Substitutions in a minibinder against a Leptospira helix-turn-helix protein

A tryptophan on a strand, with a phenylalanine nearby and several lysines around it, marked the binding site on a DNA-binding helix-turn-helix protein from Leptospira interrogans. Every structure and binding effect described here was computed, and none was measured.

Target sequence: MNDTPRVFRVQKDRNFTIVKNNFIDDARLSMKATAILLLALRYPDHWRMSVKTMSKFKSDKESSIASGFKELITFGYAEFRKGKDPVTGRFNSGWYFFEESQKPEVQYEAKPTKYMKIVNQRNFFLKKS

Starting minibinder: SKEERKKLKEMLRRMIDEFADALERVKREYERKVREVKERGEDVEEIILDYQREYNDKKTAIQIAIAELHIKLEALEEEDEQ

Predicted structure:
Amino acid sequence: MNDTPRVFRVQKDRNFTIVKNNFIDDARLSMKATAILLLALRYPDHWRMSVKTMSKFKSDKESSIASGFKELITFGYAEFRKGKDPVTGRFNSGWYFFEESQKPEVQYEAKPTKYMKIVNQRNFFLKKS
Amino acid sequence: SKEERKKLKEMLRRMIDEFADALERVKREYERKVREVKERGEDVEEIILDYQREYNDKKTAIQIAIAELHIKLEALEEEDEQ
């Protein structure tokens, strides 16, 4: 019973996307924000992804996509950058998407505070006593 | 009207440019504050982390405003396509 596979995979030689698990595992993101980032990563790096563009690929309402896009901004997976192409002199401002958060938050191994490090060292010392 | 929509779109683009410029100013102010703390030799991690938090909050708020303006601009562009 527990050994029954619940996921049936296919062998892949083309038409796949490889992504890190980091954003998939980020509990700060909703399911829709996670899917939006995956969609952005699925397409070529130079494509200009927007709420309107993404709504054309999926059945979601634009308001739902907009909400997820704002999550990506909040948690460091998307940002607007104003830029000028140094070769052409044209502005190339736009939205950039990051596979790894620019605002990482350690969920599983929060660093001990300075105080907690001191307490842990004392407790270790007392145990040996 | 089409003329009113054209003027509104131009205003939205101008506002987006202004917020984009504000992003750079907020970044430069943060970098200046951190540099001044380090030049005084204080290099207090808590002070630098407070400045970083302030910068990240301002940056996020401006980024959200830009996103909302872009969504409105795209809606007006869609109306012109009909």

The binder met the site mostly with its second helix, helped by a few residues of its first. Residues below are the binder's unless identified as the target's.

The first variant combined Q63E, A67L and A75R. Q63 had touched target I73, E79 and F80, hydrogen bonding to the F80 backbone; A67 had rested on target F69 and W95; A75 had no steady partner. The variant ranked better and was carried forward. E63 kept the backbone bond, L67 also reached target K70 and I73, and R75 formed a salt bridge with target E62. Fuller packing and the charge pair may both have helped.

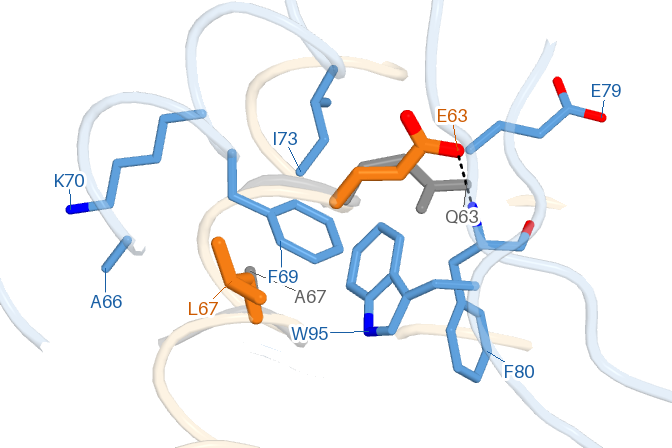
Q63E and A67L, old side chains gray and new ones orange, with target F69, I73, F80 and W95 in blue. Throughout, dashed lines are the polar contacts of just the one model drawn; the text goes by what most predictions agree on, which may be fewer bonds.

N56Y and L67N replaced an asparagine beside target K103 and the leucine lying on target F69, K70, I73 and W95. The pair was predicted to destabilize the complex greatly. Y56 reached target P104, but N67 lost target K70, as did the salt bridge from E68. A polar amide probably suited this hydrophobic patch poorly.

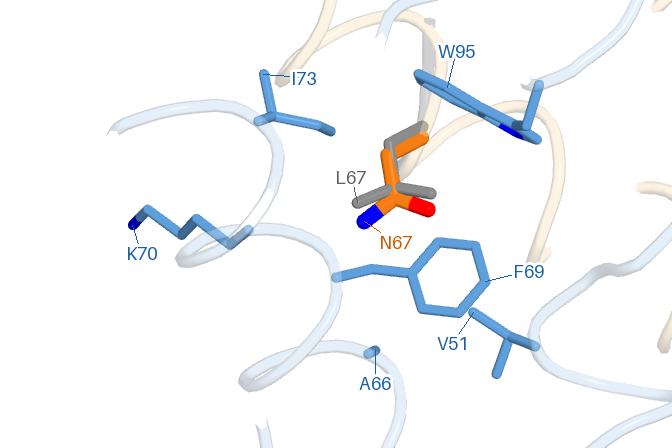
L67N among target F69, K70, I73 and W95.

Q52E, N56Q, E63N and E68D altered residues facing target P104, K103, the F80 backbone and K70, respectively. The ranking hardly moved, and the variant was not kept. Each replacement retained its partners, which may explain the tolerance.

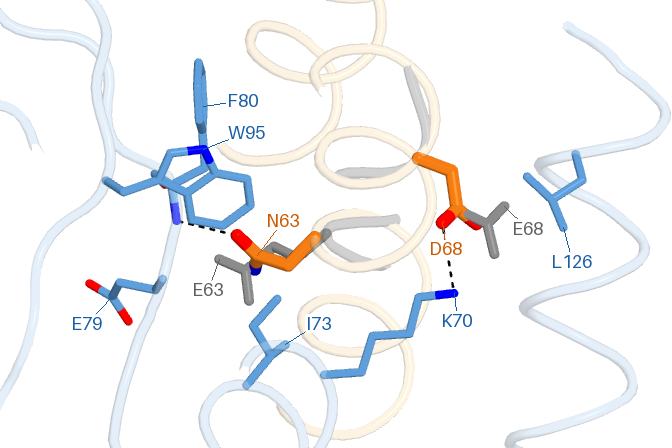
E63N and E68D near target K70, E79, F80 and W95.

Next came I64Y, E68D, H70Q and E74D. I64 and E68 had contacted target K70, H70 target F80 and W95, and E74 target S50 and K52. This set was computed to be favorable and became the best design so far. In a shifted pose, Y64 lay against target K70 and I73 and hydrogen bonded to target T74 and the K70 backbone. D68 kept the salt bridge, while Q70 and D74 each gave up contacts. The tyrosine was a plausible contributor, though it was not tested alone.

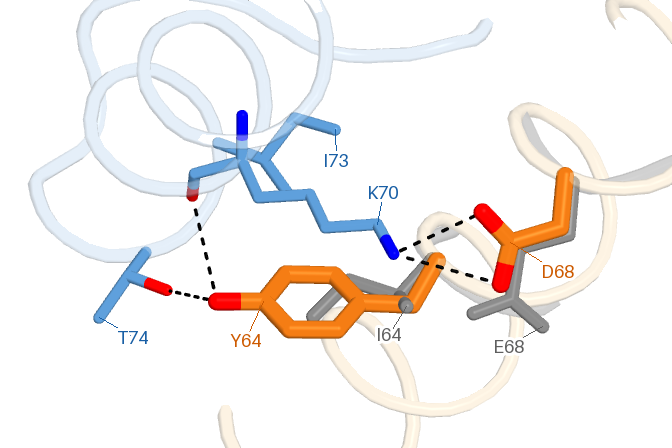
I64Y and E68D beside target K70, I73 and T74.

D17N, D50V, Q70K and R75E were tried together. D17 had grazed target K82, D50 had no steady contact, Q70 had hydrogen bonded to target W95, and R75 had paired with target E62. The variant ranked far worse. It could not be placed reliably on the target, so repulsion between E75 and target E62 was only a possible cause.

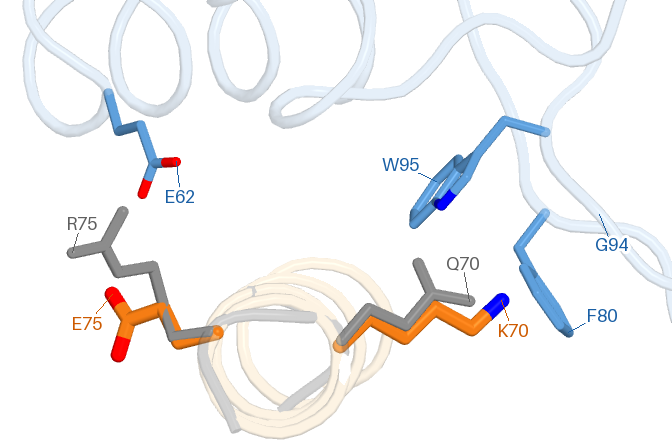
Q70K and R75E laid onto the earlier pose, near target E62 and W95.

D17Q, A20G and T60N changed D17 near target K82, A20 against target F80 and K82, and T60, which had touched target T74 and hydrogen bonded to target K103. The result was expected to be a weaker binder. G20 scarcely reached its partners, and N60 kept the hydrogen bond but left target T74. Lost packing, or glycine's tendency to loosen helices, could have been responsible.

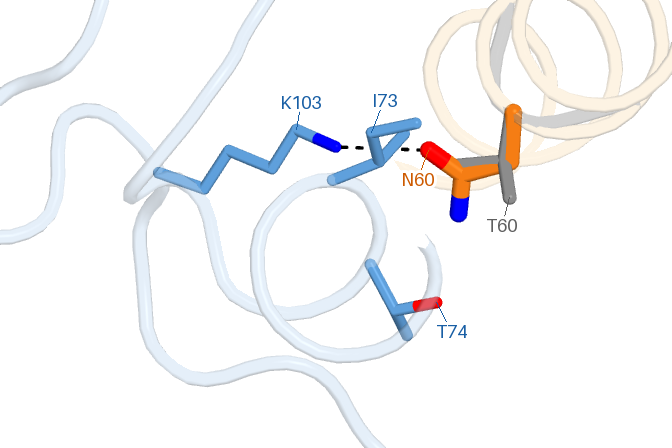
T60N with target I73, T74 and K103.

Another variant carried L49V, D68E, Q70L and I71F. L49 had made no lasting contact, whereas D68, Q70 and I71 had engaged target K70, W95 and V51, respectively. It ranked worse than the best design so far. The pose moved, L70 touched target W95 without a hydrogen bond, and F71 lay on target E62 and S63 instead of V51, perhaps a poor setting for a nonpolar ring.

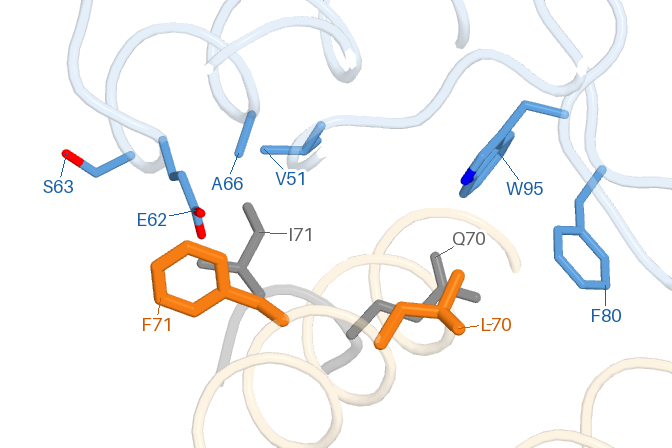
I71F and Q70L near target V51, E62, S63 and W95.

L23F, L67I, D68E and E78Q followed. L23 had rested on target F80, L67 on target V51, F69, K70 and W95, and E78 on target K52, while D68 had paired with target K70. The combination was computed to be highly unfavorable. The binder shifted, I67 lost target V51 and F69, F23 only brushed target F80, and R75 lost its salt bridge. The altered shapes seemed to fit poorly despite remaining hydrophobic.

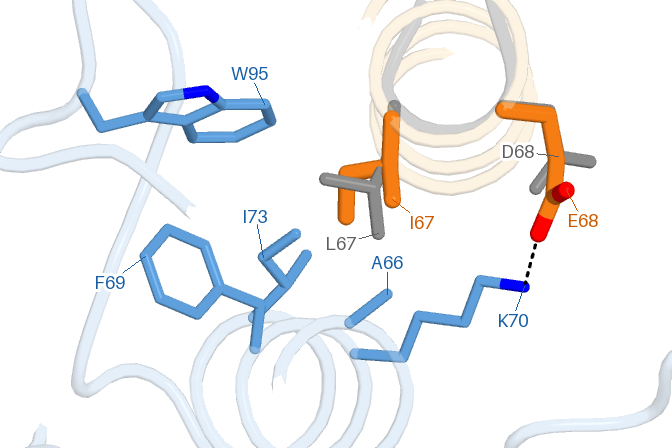
L67I and D68E with target A66, F69, K70 and W95.

L67W and Q70E replaced the leucine in the hydrophobic patch and the glutamine bonded to target W95. A much weaker binder was predicted. W67 kept the leucine's partners and added target A66, and E70 kept the hydrogen bond, so these contacts did not explain the drop. Bulk or added charge may have caused the accompanying shift in pose, in which D74 left target K52.

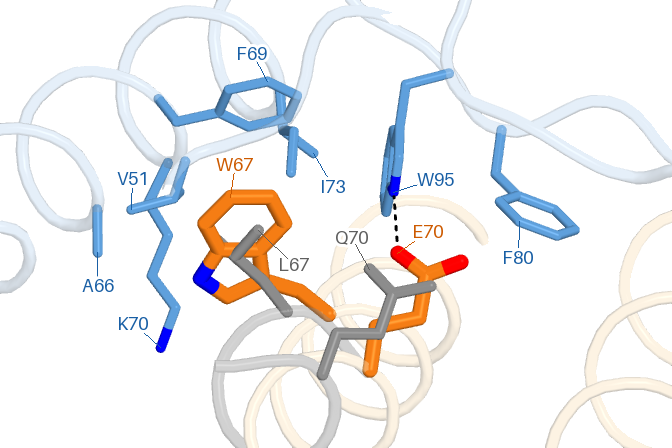
L67W and Q70E among target V51, A66, F69 and W95.

L23M and D50E changed the leucine on target F80 and an aspartate with no steady partner. They were computed to be roughly neutral and were not retained. M23 still lay against target F80, suggesting that a flexible hydrophobic chain could stand in for leucine.

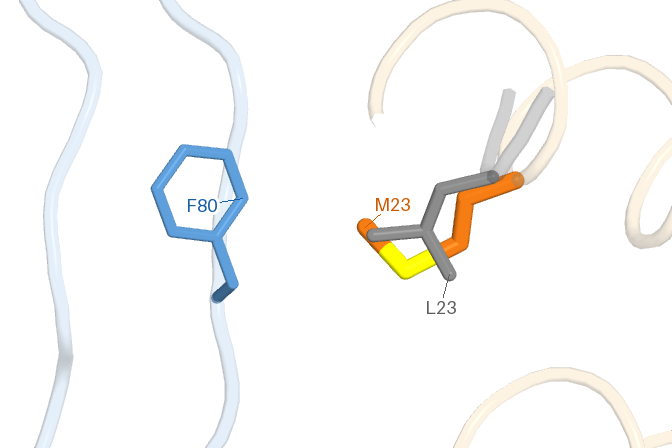
L23M beside target F80.

A20E, R53I and E63L came as a set. A20 had touched target F80 and K82, R53 nothing steadily, and E63 target I73, E79, W95 and the F80 backbone. The variant ranked far worse, and no dependable pose emerged. Leucine's side chain cannot hydrogen bond to a backbone, and glutamate may have crowded position 20, but neither explanation could be checked.

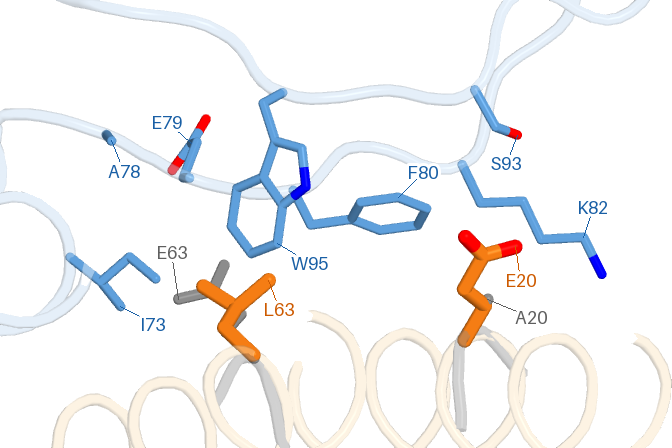
E63L and A20E laid onto the earlier pose, near target E79, F80, K82 and W95.

L23Q, K59R, T60N and Y64G affected L23 on target F80, K59 paired with target E79, T60 by target T74 and K103, and Y64 across target K70, I73 and T74. Together they were predicted to destabilize the complex severely. G64 retained almost none of the tyrosine's contacts, a likely cost. N60 also left target T74, and R59 approached the like charge of target K103. A new hydrogen bond from Q23 to the target F80 backbone apparently did not compensate.

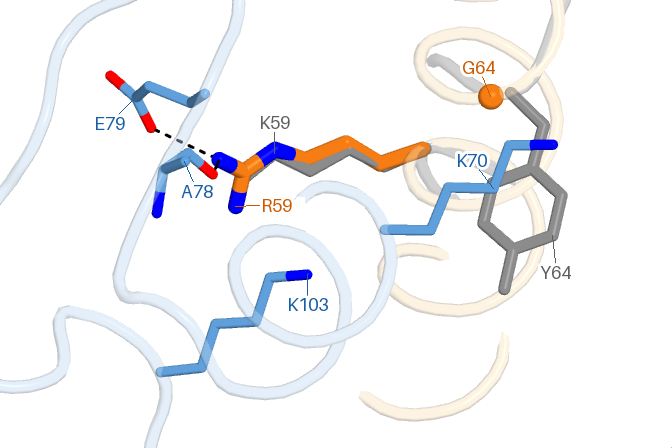
K59R and Y64G with target K70, E79 and K103.

L67Y and D74G replaced the leucine on target V51, F69, K70 and W95 and the aspartate against target K52. This variant ranked about level with the best design so far, which stayed in place. Y67 traded target K70 for A66, and G74 nearly lost target K52, which I71 now touched. The patch seemed able to accommodate a tyrosine.

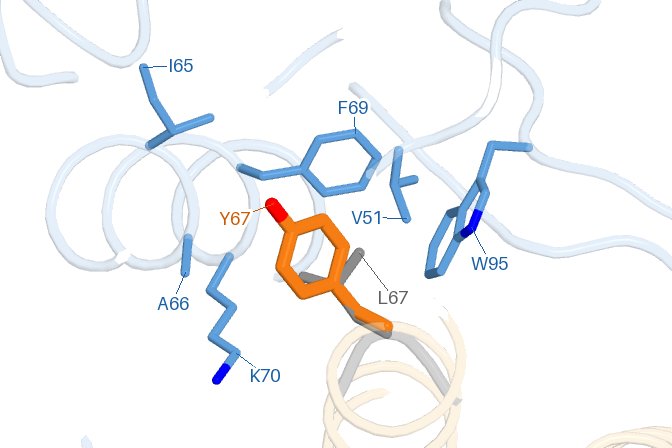
L67Y near target V51, A66, F69 and W95.

L67Y was then paired with L23Y, replacing the leucines on the hydrophobic patch and on target F80, respectively. The pairing ranked far worse. Y67 made the same contacts as before, but Y23 hardly met target F80. That pointed to position 23, where phenylalanine had also packed poorly, although the absence of D74G could have mattered too.

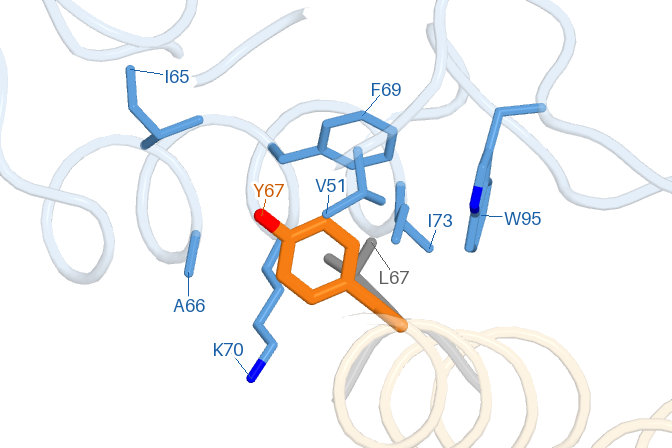
L67Y with target V51, A66, F69, I73 and W95.

Q52W and T60I changed a glutamine that had grazed target P104 and the threonine contacting target T74 and K103. The pair was predicted to stabilize the complex and was kept. W52 lay against target K103 and P104. I60 stayed on target T74 and lost the hydrogen bond to target K103, while N56 gained one. Added nonpolar packing was a likely reason, though the substitutions were not separated.

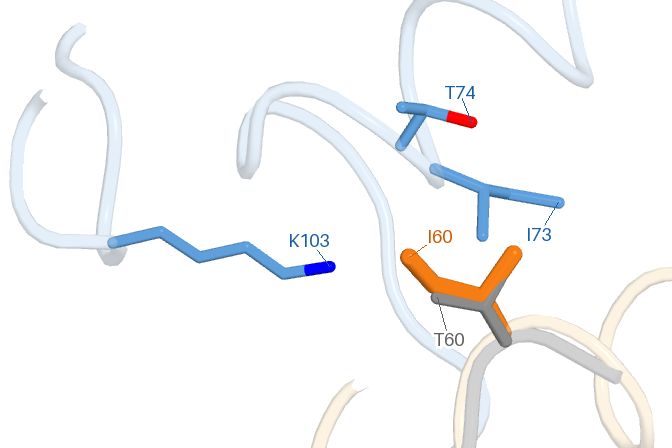
T60I beside target I73, T74 and K103.

L23S and Q70A shortened the side chains that had met target F80 and W95, respectively. The change was computed to be unfavorable. Neither new residue held a steady contact, and although the pose shifted to bring I16 and A20 onto target F80, this apparently fell short of replacing them.

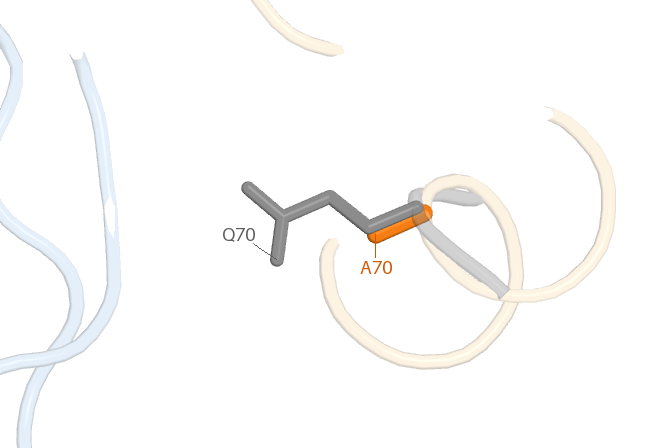
Q70A, with no target residue close enough to be drawn.

The best design overall carried Q52W, T60I, Q63E, I64Y, A67L, E68D, H70Q, E74D and A75R, and ranked far better than the start.

Final sequence: SKEERKKLKEMLRRMIDEFADALERVKREYERKVREVKERGEDVEEIILDYWREYNDKKIAIEYAILDLQIKLDRLEEEDEQ

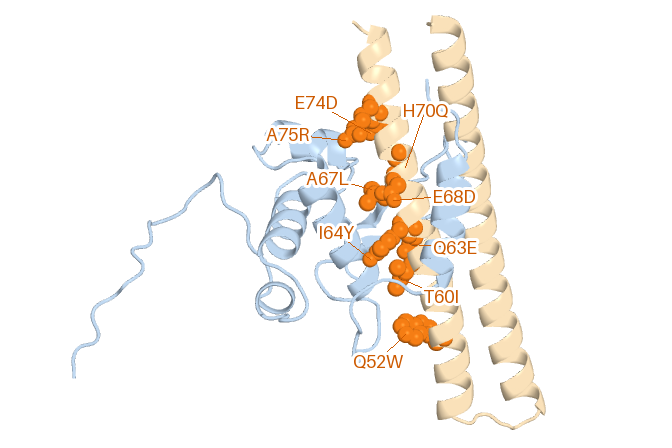
The final complex, with the target pale blue, the binder pale orange and the substituted side chains as orange spheres.

The predictions favored a hydrophobic center of suitable shape: leucine at binder position 67 against target V51, F69 and W95, and leucine or methionine at 23 against target F80. Beside it they favored tyrosine at 64 on target K70, I73 and T74, and tryptophan at 52 on target K103 and P104 together with isoleucine at 60. The preferred designs kept polar side chains at 63 and 70 for hydrogen bonds to the target's F80 backbone and W95, and D21, K59, D68 and R75 opposite target K82, E79, K70 and E62.

Variants ranked worse with aromatic or polar residues at 23, asparagine, isoleucine or tryptophan at 67, glycine at 20 or 64, nonpolar residues at 63 or 70, or a reversed charge at 75. Because every variant combined substitutions, these preferences remained inferences about individual positions.